A tryptophan, the only one in the target sequence, stood out from the helical face of this cyclic nucleotide-binding domain-containing protein from Nitrospirota. A 91-residue minibinder lay across that face. All structures and outcomes here were computed, and none was measured.

Target: MENKEIREISFFKDLDDSGMQALMGSIQTKEYKAGDIIFREGSISSDLYIVLSGKVGVNKMTAEGDQFPFATLKKGQGFGIMSFLDGRKHDATTVAEEDTRLLVLERSEFDRLVQAHPAIALKIFWNIAIDLAALVREMNSQHMDLMHMMFRQSK

Starting binder: SIERFFFQVRAVFALANFLELLERIAEKNGFLELARAIREERRNLAQLIRDYIRSFLALVKNAKSPEEARRIRDRFFEASGLTEEEFARYL

Co-folded model of the target and the binder:
Amino acid sequence: MENKEIREISFFKDLDDSGMQALMGSIQTKEYKAGDIIFREGSISSDLYIVLSGKVGVNKMTAEGDQFPFATLKKGQGFGIMSFLDGRKHDATTVAEEDTRLLVLERSEFDRLVQAHPAIALKIFWNIAIDLAALVREMNSQHMDLMHMMFRQSK
Amino acid sequence: SIERFFFQVRAVFALANFLELLERIAEKNGFLELARAIREERRNLAQLIRDYIRSFLALVKNAKSPEEARRIRDRFFEASGLTEEEFARYL
Repeated sequence: MENKEIREISFFKDLDDSGMQALMGSIQTKEYKAGDIIFREGSISSDLYIVLSGKVGVNKMTAEGDQFPFATLKKGQGFGIMSFLDGRKHDATTVAEEDTRLLVLERSEFDRLVQAHPAIALKIFWNIAIDLAALVREMNSQHMDLMHMMFRQSK
Repeated sequence: SIERFFFQVRAVFALANFLELLERIAEKNGFLELARAIREERRNLAQLIRDYIRSFLALVKNAKSPEEARRIRDRFFEASGLTEEEFARYL
């Protein structure tokens, strides 16, 4: 796993060499082939994943058992964030849509980083939190526009 | 879709709890500028939470049956992780 590749990820921007070395001791790389399932809806794991290369499809199951696409993730984008944050089961299935390399950070490594390297841990996890907050605001704006359209038409 | 809504509900409450944790860590370690930035983001997030609660209440009000309203309520409390007592404080 190359430092240059990791520095391109927004979560890890502004790490100095010392911070990068601490991070490198806490992460793994995993590789998946096109069609491989990374995790399933309903499973329990608290790992944070970031796409290093390839593409990841995020799918949810209907009551009829059919999957529907929820999102597609590309290089630099993270997933599994909610289970990482709250420890609850995954609410989507993630599938490698092509040959894909992932950075994996376990929740226990987050706790270790906070104790051993609080400045580095705070920088990383603040950037994760900001990116997630921005994503949720964008989703909410789109949802509120749809709600306004629905209720305006019923006027 | 309704599934996207409950996904977003989980995300916003998980993020709120995580930011509270990060603020405490920043304060304990003397990173006061960062703690202040985190508090500001928590305030912004509280406004976003109110938007999701308004949307939830609208979904319940527009439910086609009492059974659908109950399902929407159950899904909301599951996704948010709130108790009824905690939810009441937002009202």

The tryptophan, W126, adjoined the target's L122 and F125, while D86 and D91 formed an acidic patch elsewhere in the site. Below, substituted residues are the binder's, and their contact partners are the target's.

The first variant paired F18L with S80N. F18, on the binder's first helix, had rested against L85, F110 and F125, while S80 grazed R88. The pair was predicted to bind more loosely than the starting design, which remained the working design. L18 kept L85 and reached A129 but lost both aromatic partners, and N80 still only grazed R88. Thinner packing may have contributed, though neither substitution was isolated.

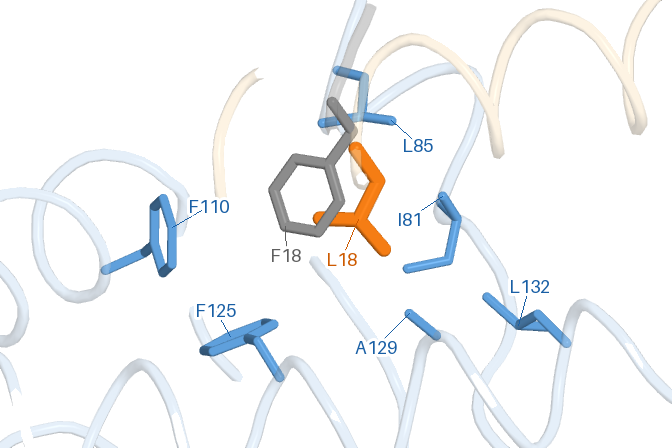
F18L near target L85, F110, F125 and A129, with the old side chain gray, the new one orange and target residues blue. In every panel, a dashed line is a polar contact in that particular model; a bond that most other predictions lack is treated as absent in the text.

F5M, R10Q and L45F came next. F5 had touched H143, and L45 had brushed R137. R10 had lain against M82, formed salt bridges with D86 and D91, and hydrogen-bonded to S83 and the backbone of R88 and K89. With these substitutions, predicted affinity fell sharply. M5 retained H143 and F45 reached A133 and V136, but Q10 managed only packing on R88 and a hydrogen bond to D91. Removing the positive charge from an acidic patch was the likeliest cost.

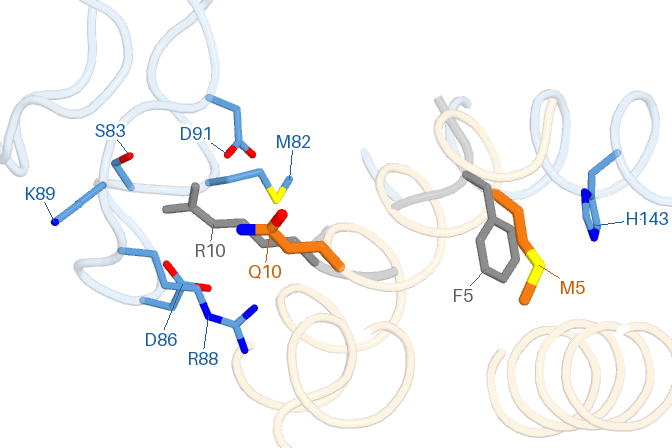
R10Q and F5M with target S83, D86, D91 and H143.

Another variant combined Q8I, R10W and A14W, where Q8 had touched M139, R10 had held its polar network and A14 had met D86. Carrying these, the binder was predicted to be far weaker. I8 added H143, W10 lay against M82 and R88, and W14 spread over M82, L85 and L132 and hydrogen-bonded to D86. The salt bridges were gone, however, and the binder shifted, perhaps to accommodate the bulky rings.

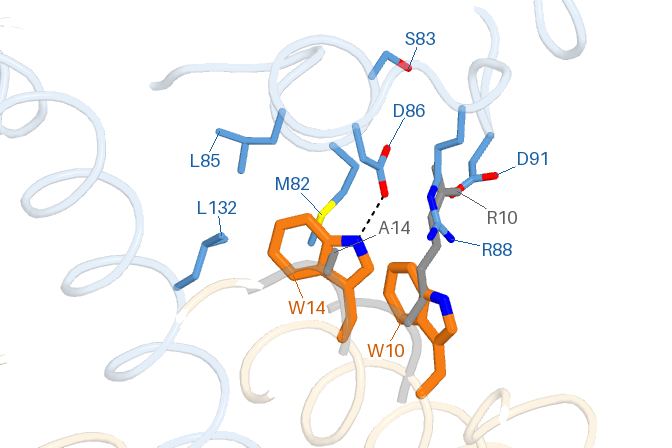
R10W and A14W with target M82, L85, D86, R88 and D91.

L21E and A58V altered a residue that skimmed R107 and another that touched F151. The computed verdict was essentially unchanged binding, and neither was kept. E21 found no steady partner, and V58 moved to M147, suggesting tolerant positions at the rim.

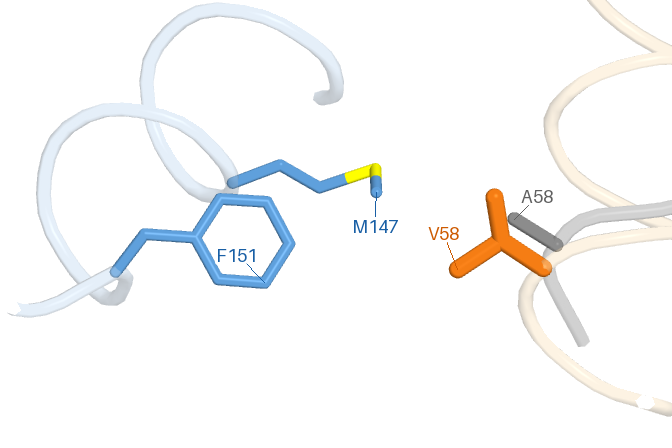
A58V beside target M147 and F151.

E3W and A37R replaced a glutamate lying on F68 and an alanine just within reach of W126. The variant did essentially nothing to predicted binding and was set aside. W3 settled on F70 and R37 on W126, but binder R4 lost its hydrogen bond to the F70 backbone, so gains and losses may have cancelled.

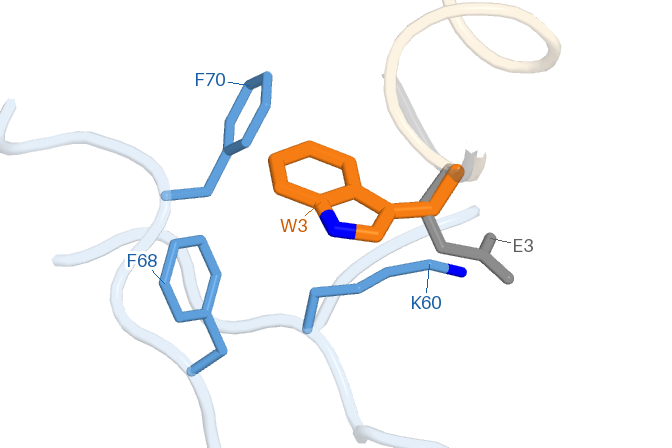
E3W near target K60, F68 and F70.

F18L returned alongside F7L and A79V. F18 had met L85, F110 and F125, F7 had covered F70, M82 and D91, and the backbone of A79 had hydrogen-bonded to R88. In short, the prediction was worse binding. V79 preserved the backbone bond, and L18 touched L85, F125 and A129. L7 met K60 and D91 but left F70 and M82, a plausible loss of hydrophobic cover.

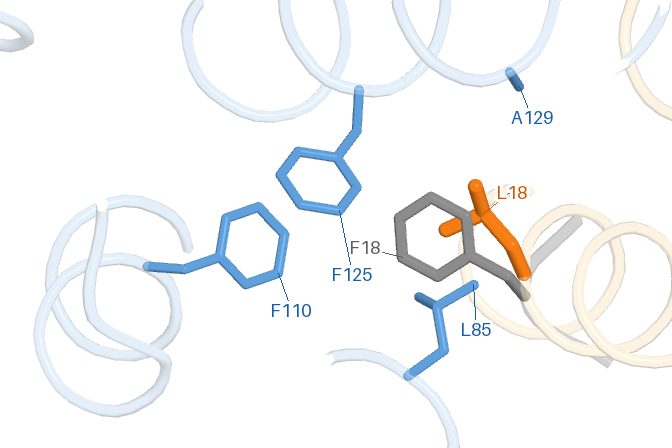
F18L among target L85, F110, F125 and A129.

A26D and F31H changed two residues that had lain against L122, with F31, in a loop, also touching A119. This variant was flagged as probably looser than the working design. D26 stayed against L122, while H31 kept only A119. Polar groups presumably suited this nonpolar surface poorly.

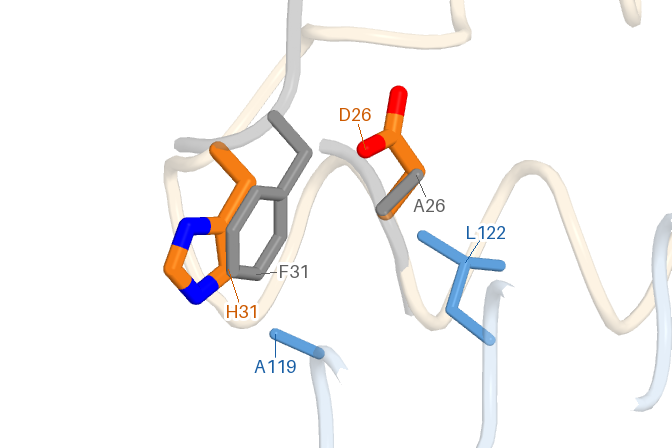
F31H and A26D beside target A119 and L122.

A14F and L15I altered the alanine beside D86 and the leucine resting on A129, L132 and A133. Once they were introduced, modelled affinity dropped steeply. F14 packed against M82, L85 and D86, and I15 lost A129. Binder R10 also lost its bonds to S83, D86 and the R88 backbone, suggesting that the ring had crowded the arginine.

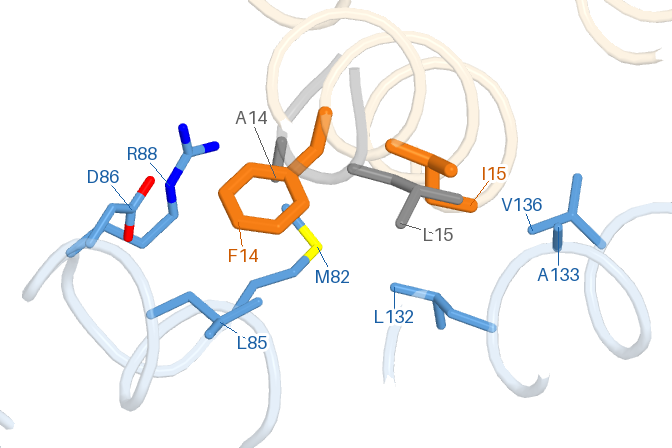
L15I and A14F with target M82, L85, D86, L132 and A133.

I25V and E41V followed. I25 had touched V114 and L122, while E41 had lain along W126 and formed a salt bridge with R137. With both valines, the binder was expected to be much weaker. V25 retained only L122, and V41 had no lasting contact. Both were probably too short, and valine could not replace the charge pair.

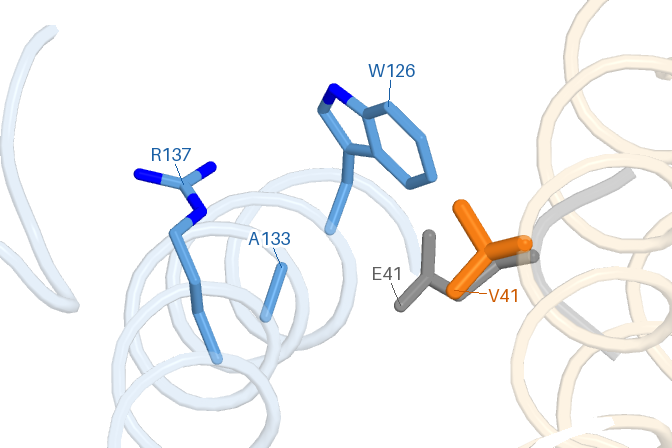
E41V near target W126, A133 and R137.

L22T, L34I and D51G came together. L22 had touched F125, L34 had covered L122 and W126, and D51 had hydrogen-bonded to N140. The predicted verdict was greatly reduced binding. T22 still met F125, but I34 and G51 lost steady contact, and binder L19 left W126. Uncovering the tryptophan may have mattered, as may the tendency of glycine to destabilize helices.

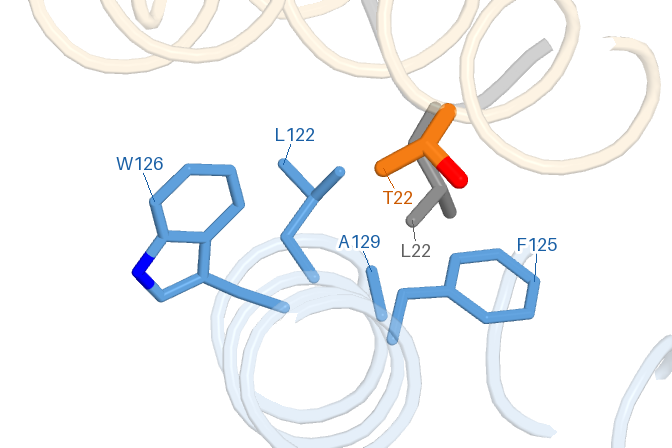
L22T among target L122, F125, W126 and A129.

F18L was then combined with L22I and I25M along the first helix. The original residues had met L85, F110 and F125 (F18), F125 (L22), and V114 and L122 (I25). This variant improved predicted binding and became the working design. L18 touched L85, F125 and A129, I22 spanned L122, F125 and W126, and M25 lay on L122 and F125. Since F18L had also appeared in two poorer variants, the gain probably came from its new neighbours or from the three fitting together around F125.

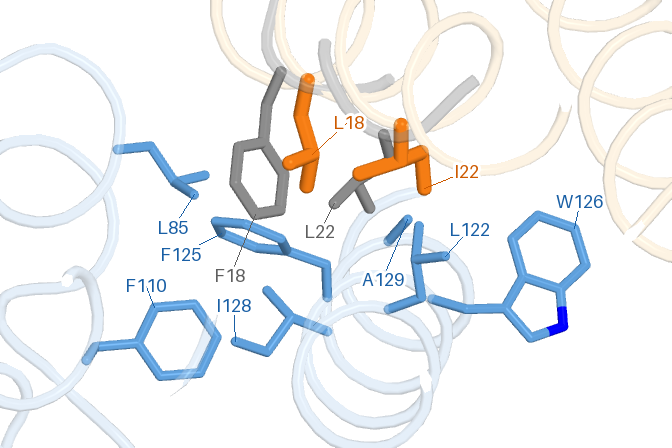
F18L and L22I with target L85, L122, F125, W126 and A129.

On that background came E3P, A11S and L18M. E3 had touched K60 and F68, A11 had met M82, and L18 had lain on L85, F125 and A129. Put briefly, binding was predicted to worsen. M18 added I128, but P3 and S11 only skimmed the target, and binder R4 lost its bond to the F70 backbone. Proline may have disturbed the start of the helix, and serine may have suited its nonpolar surroundings less well.

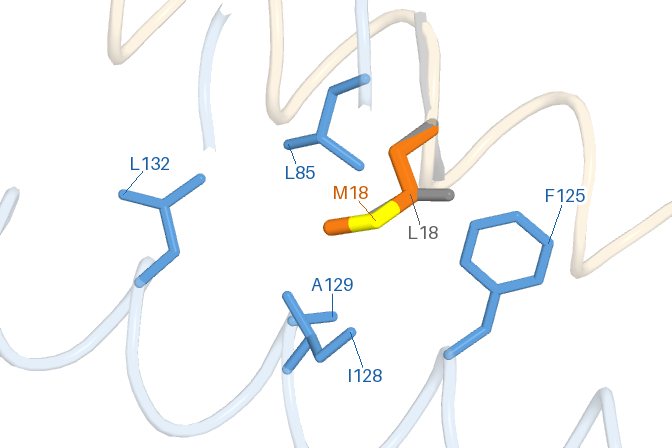
L18M among target L85, F125, I128 and A129.

M25F and D51L replaced the methionine on L122 and F125 and the aspartate bonded to N140. The pair was flagged as probably far looser than the working design. F25 kept L122 but exchanged F125 for P118, and L51 traded the hydrogen bond for packing on M144. A rigid ring may have fitted less well than methionine, though these contacts did not fully explain so large a drop.

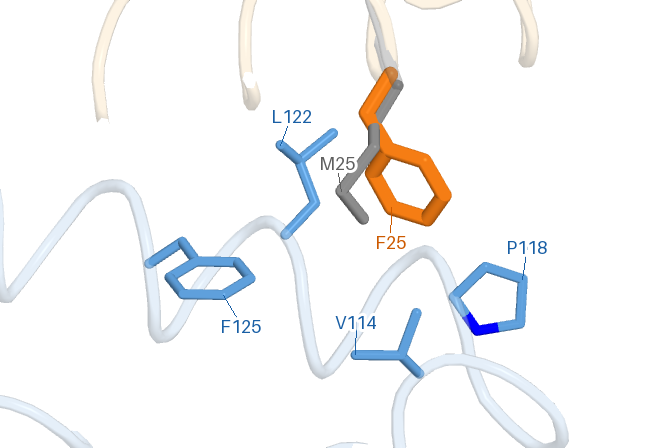
M25F near target P118, L122 and F125.

L19F, L34V and E78H were tried together. L19 had brushed W126 and A129, L34 had covered L122 and W126, and the E78 backbone had bonded to R88. With them in place, computed affinity fell. F19 settled on A129 and H78 kept the backbone bond, but V34 only grazed L122, and binder A37 and E41 also left W126. As with isoleucine earlier, a beta-branched residue at 34 seemed to lack the reach of leucine.

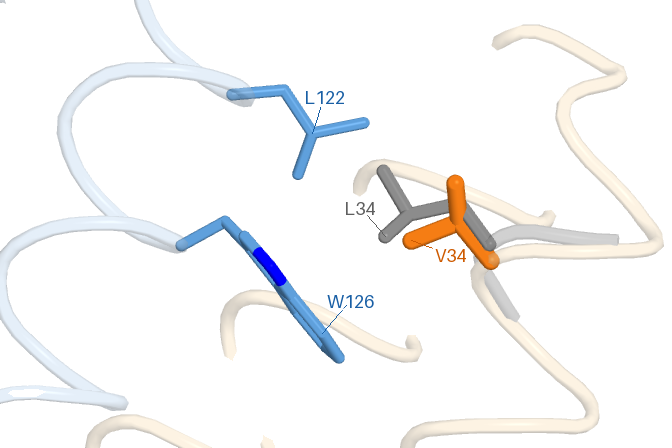
L34V beside target L122 and W126.

A14T and N29Q changed an alanine that now only skimmed M82 and L85, and an asparagine on P118. Carrying both, the binder was predicted to be stronger, and it became the working design. T14 packed against M82 and L85 and hydrogen-bonded to D86, while Q29 stayed on P118. Threonine was the likelier contributor, being small enough, unlike the aromatic rings, to leave the salt bridges of binder R10 intact. The gain came despite lost hydrogen bonds to N140 and the R88 backbone.

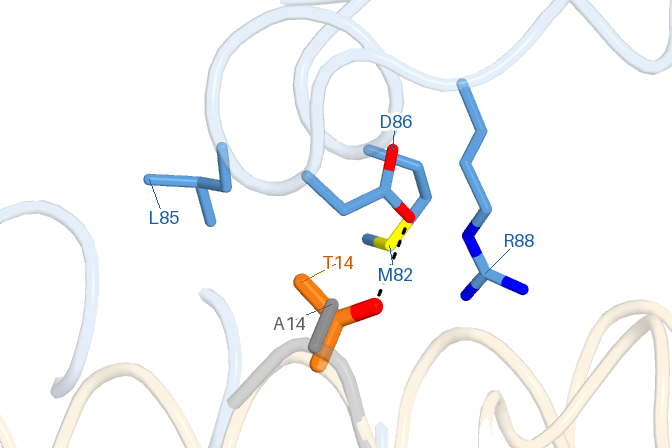
A14T among target M82, L85, D86 and R88.

R4T, L21N and L48V were made on this design. R4 had packed on F70 and bonded to its backbone, L21 had touched F125, and L48 had met V136, R137 and N140. The modelled verdict was about the same binding, so none was kept. T4 and N21 had no steady partners, and V48 retained only N140. Binder D51 regained its bond to N140, but the contacts did not clearly explain this tolerance.

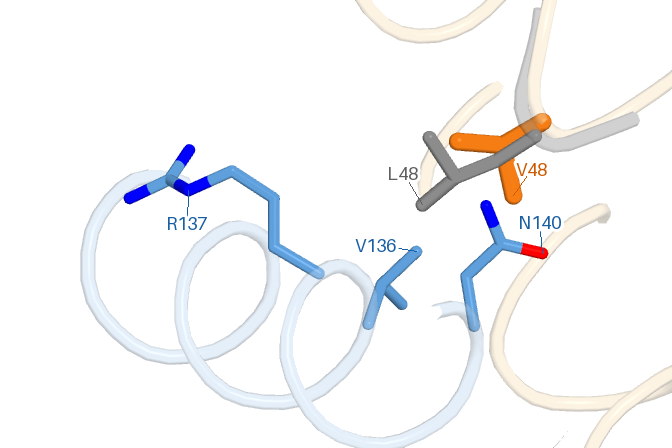
L48V near target V136, R137 and N140.

The best design overall carried A14T, F18L, L22I, I25M and N29Q. It was predicted to bind better than the start, with a confidently modelled interface.

Final binder: SIERFFFQVRAVFTLANLLELIERMAEKQGFLELARAIREERRNLAQLIRDYIRSFLALVKNAKSPEEARRIRDRFFEASGLTEEEFARYL

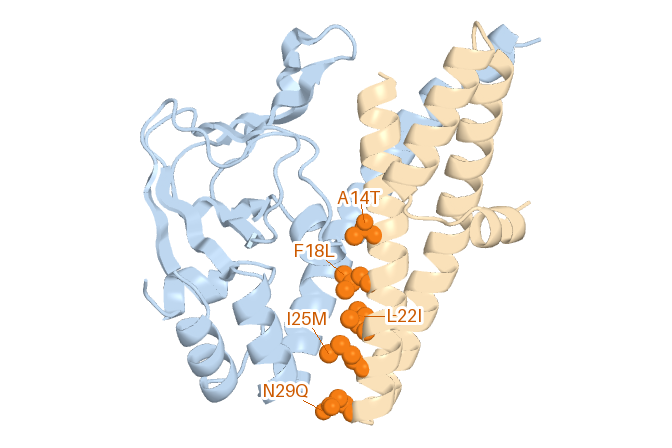
The final complex, with the target pale blue, the binder pale orange and side chains that differ from the start as orange spheres.

The predictions, all drawn from combined substitutions, favored arginine at binder position 10 to engage target D86 and D91, with a small hydrogen-bonding threonine beside it at 14. They favored leucine, isoleucine and methionine together at binder positions 18, 22 and 25 around target F125. Binder F31 and L34 were best left covering the target's L122 and W126 region, and binder E41 paired with target R137. Binder positions 4, 21, 48 and 58 appeared more forgiving. The changes to avoid were loss of the charge at 10 or 41, aromatic bulk at 14 or 25, polar residues at 26 and 31, and beta-branched residues at 34.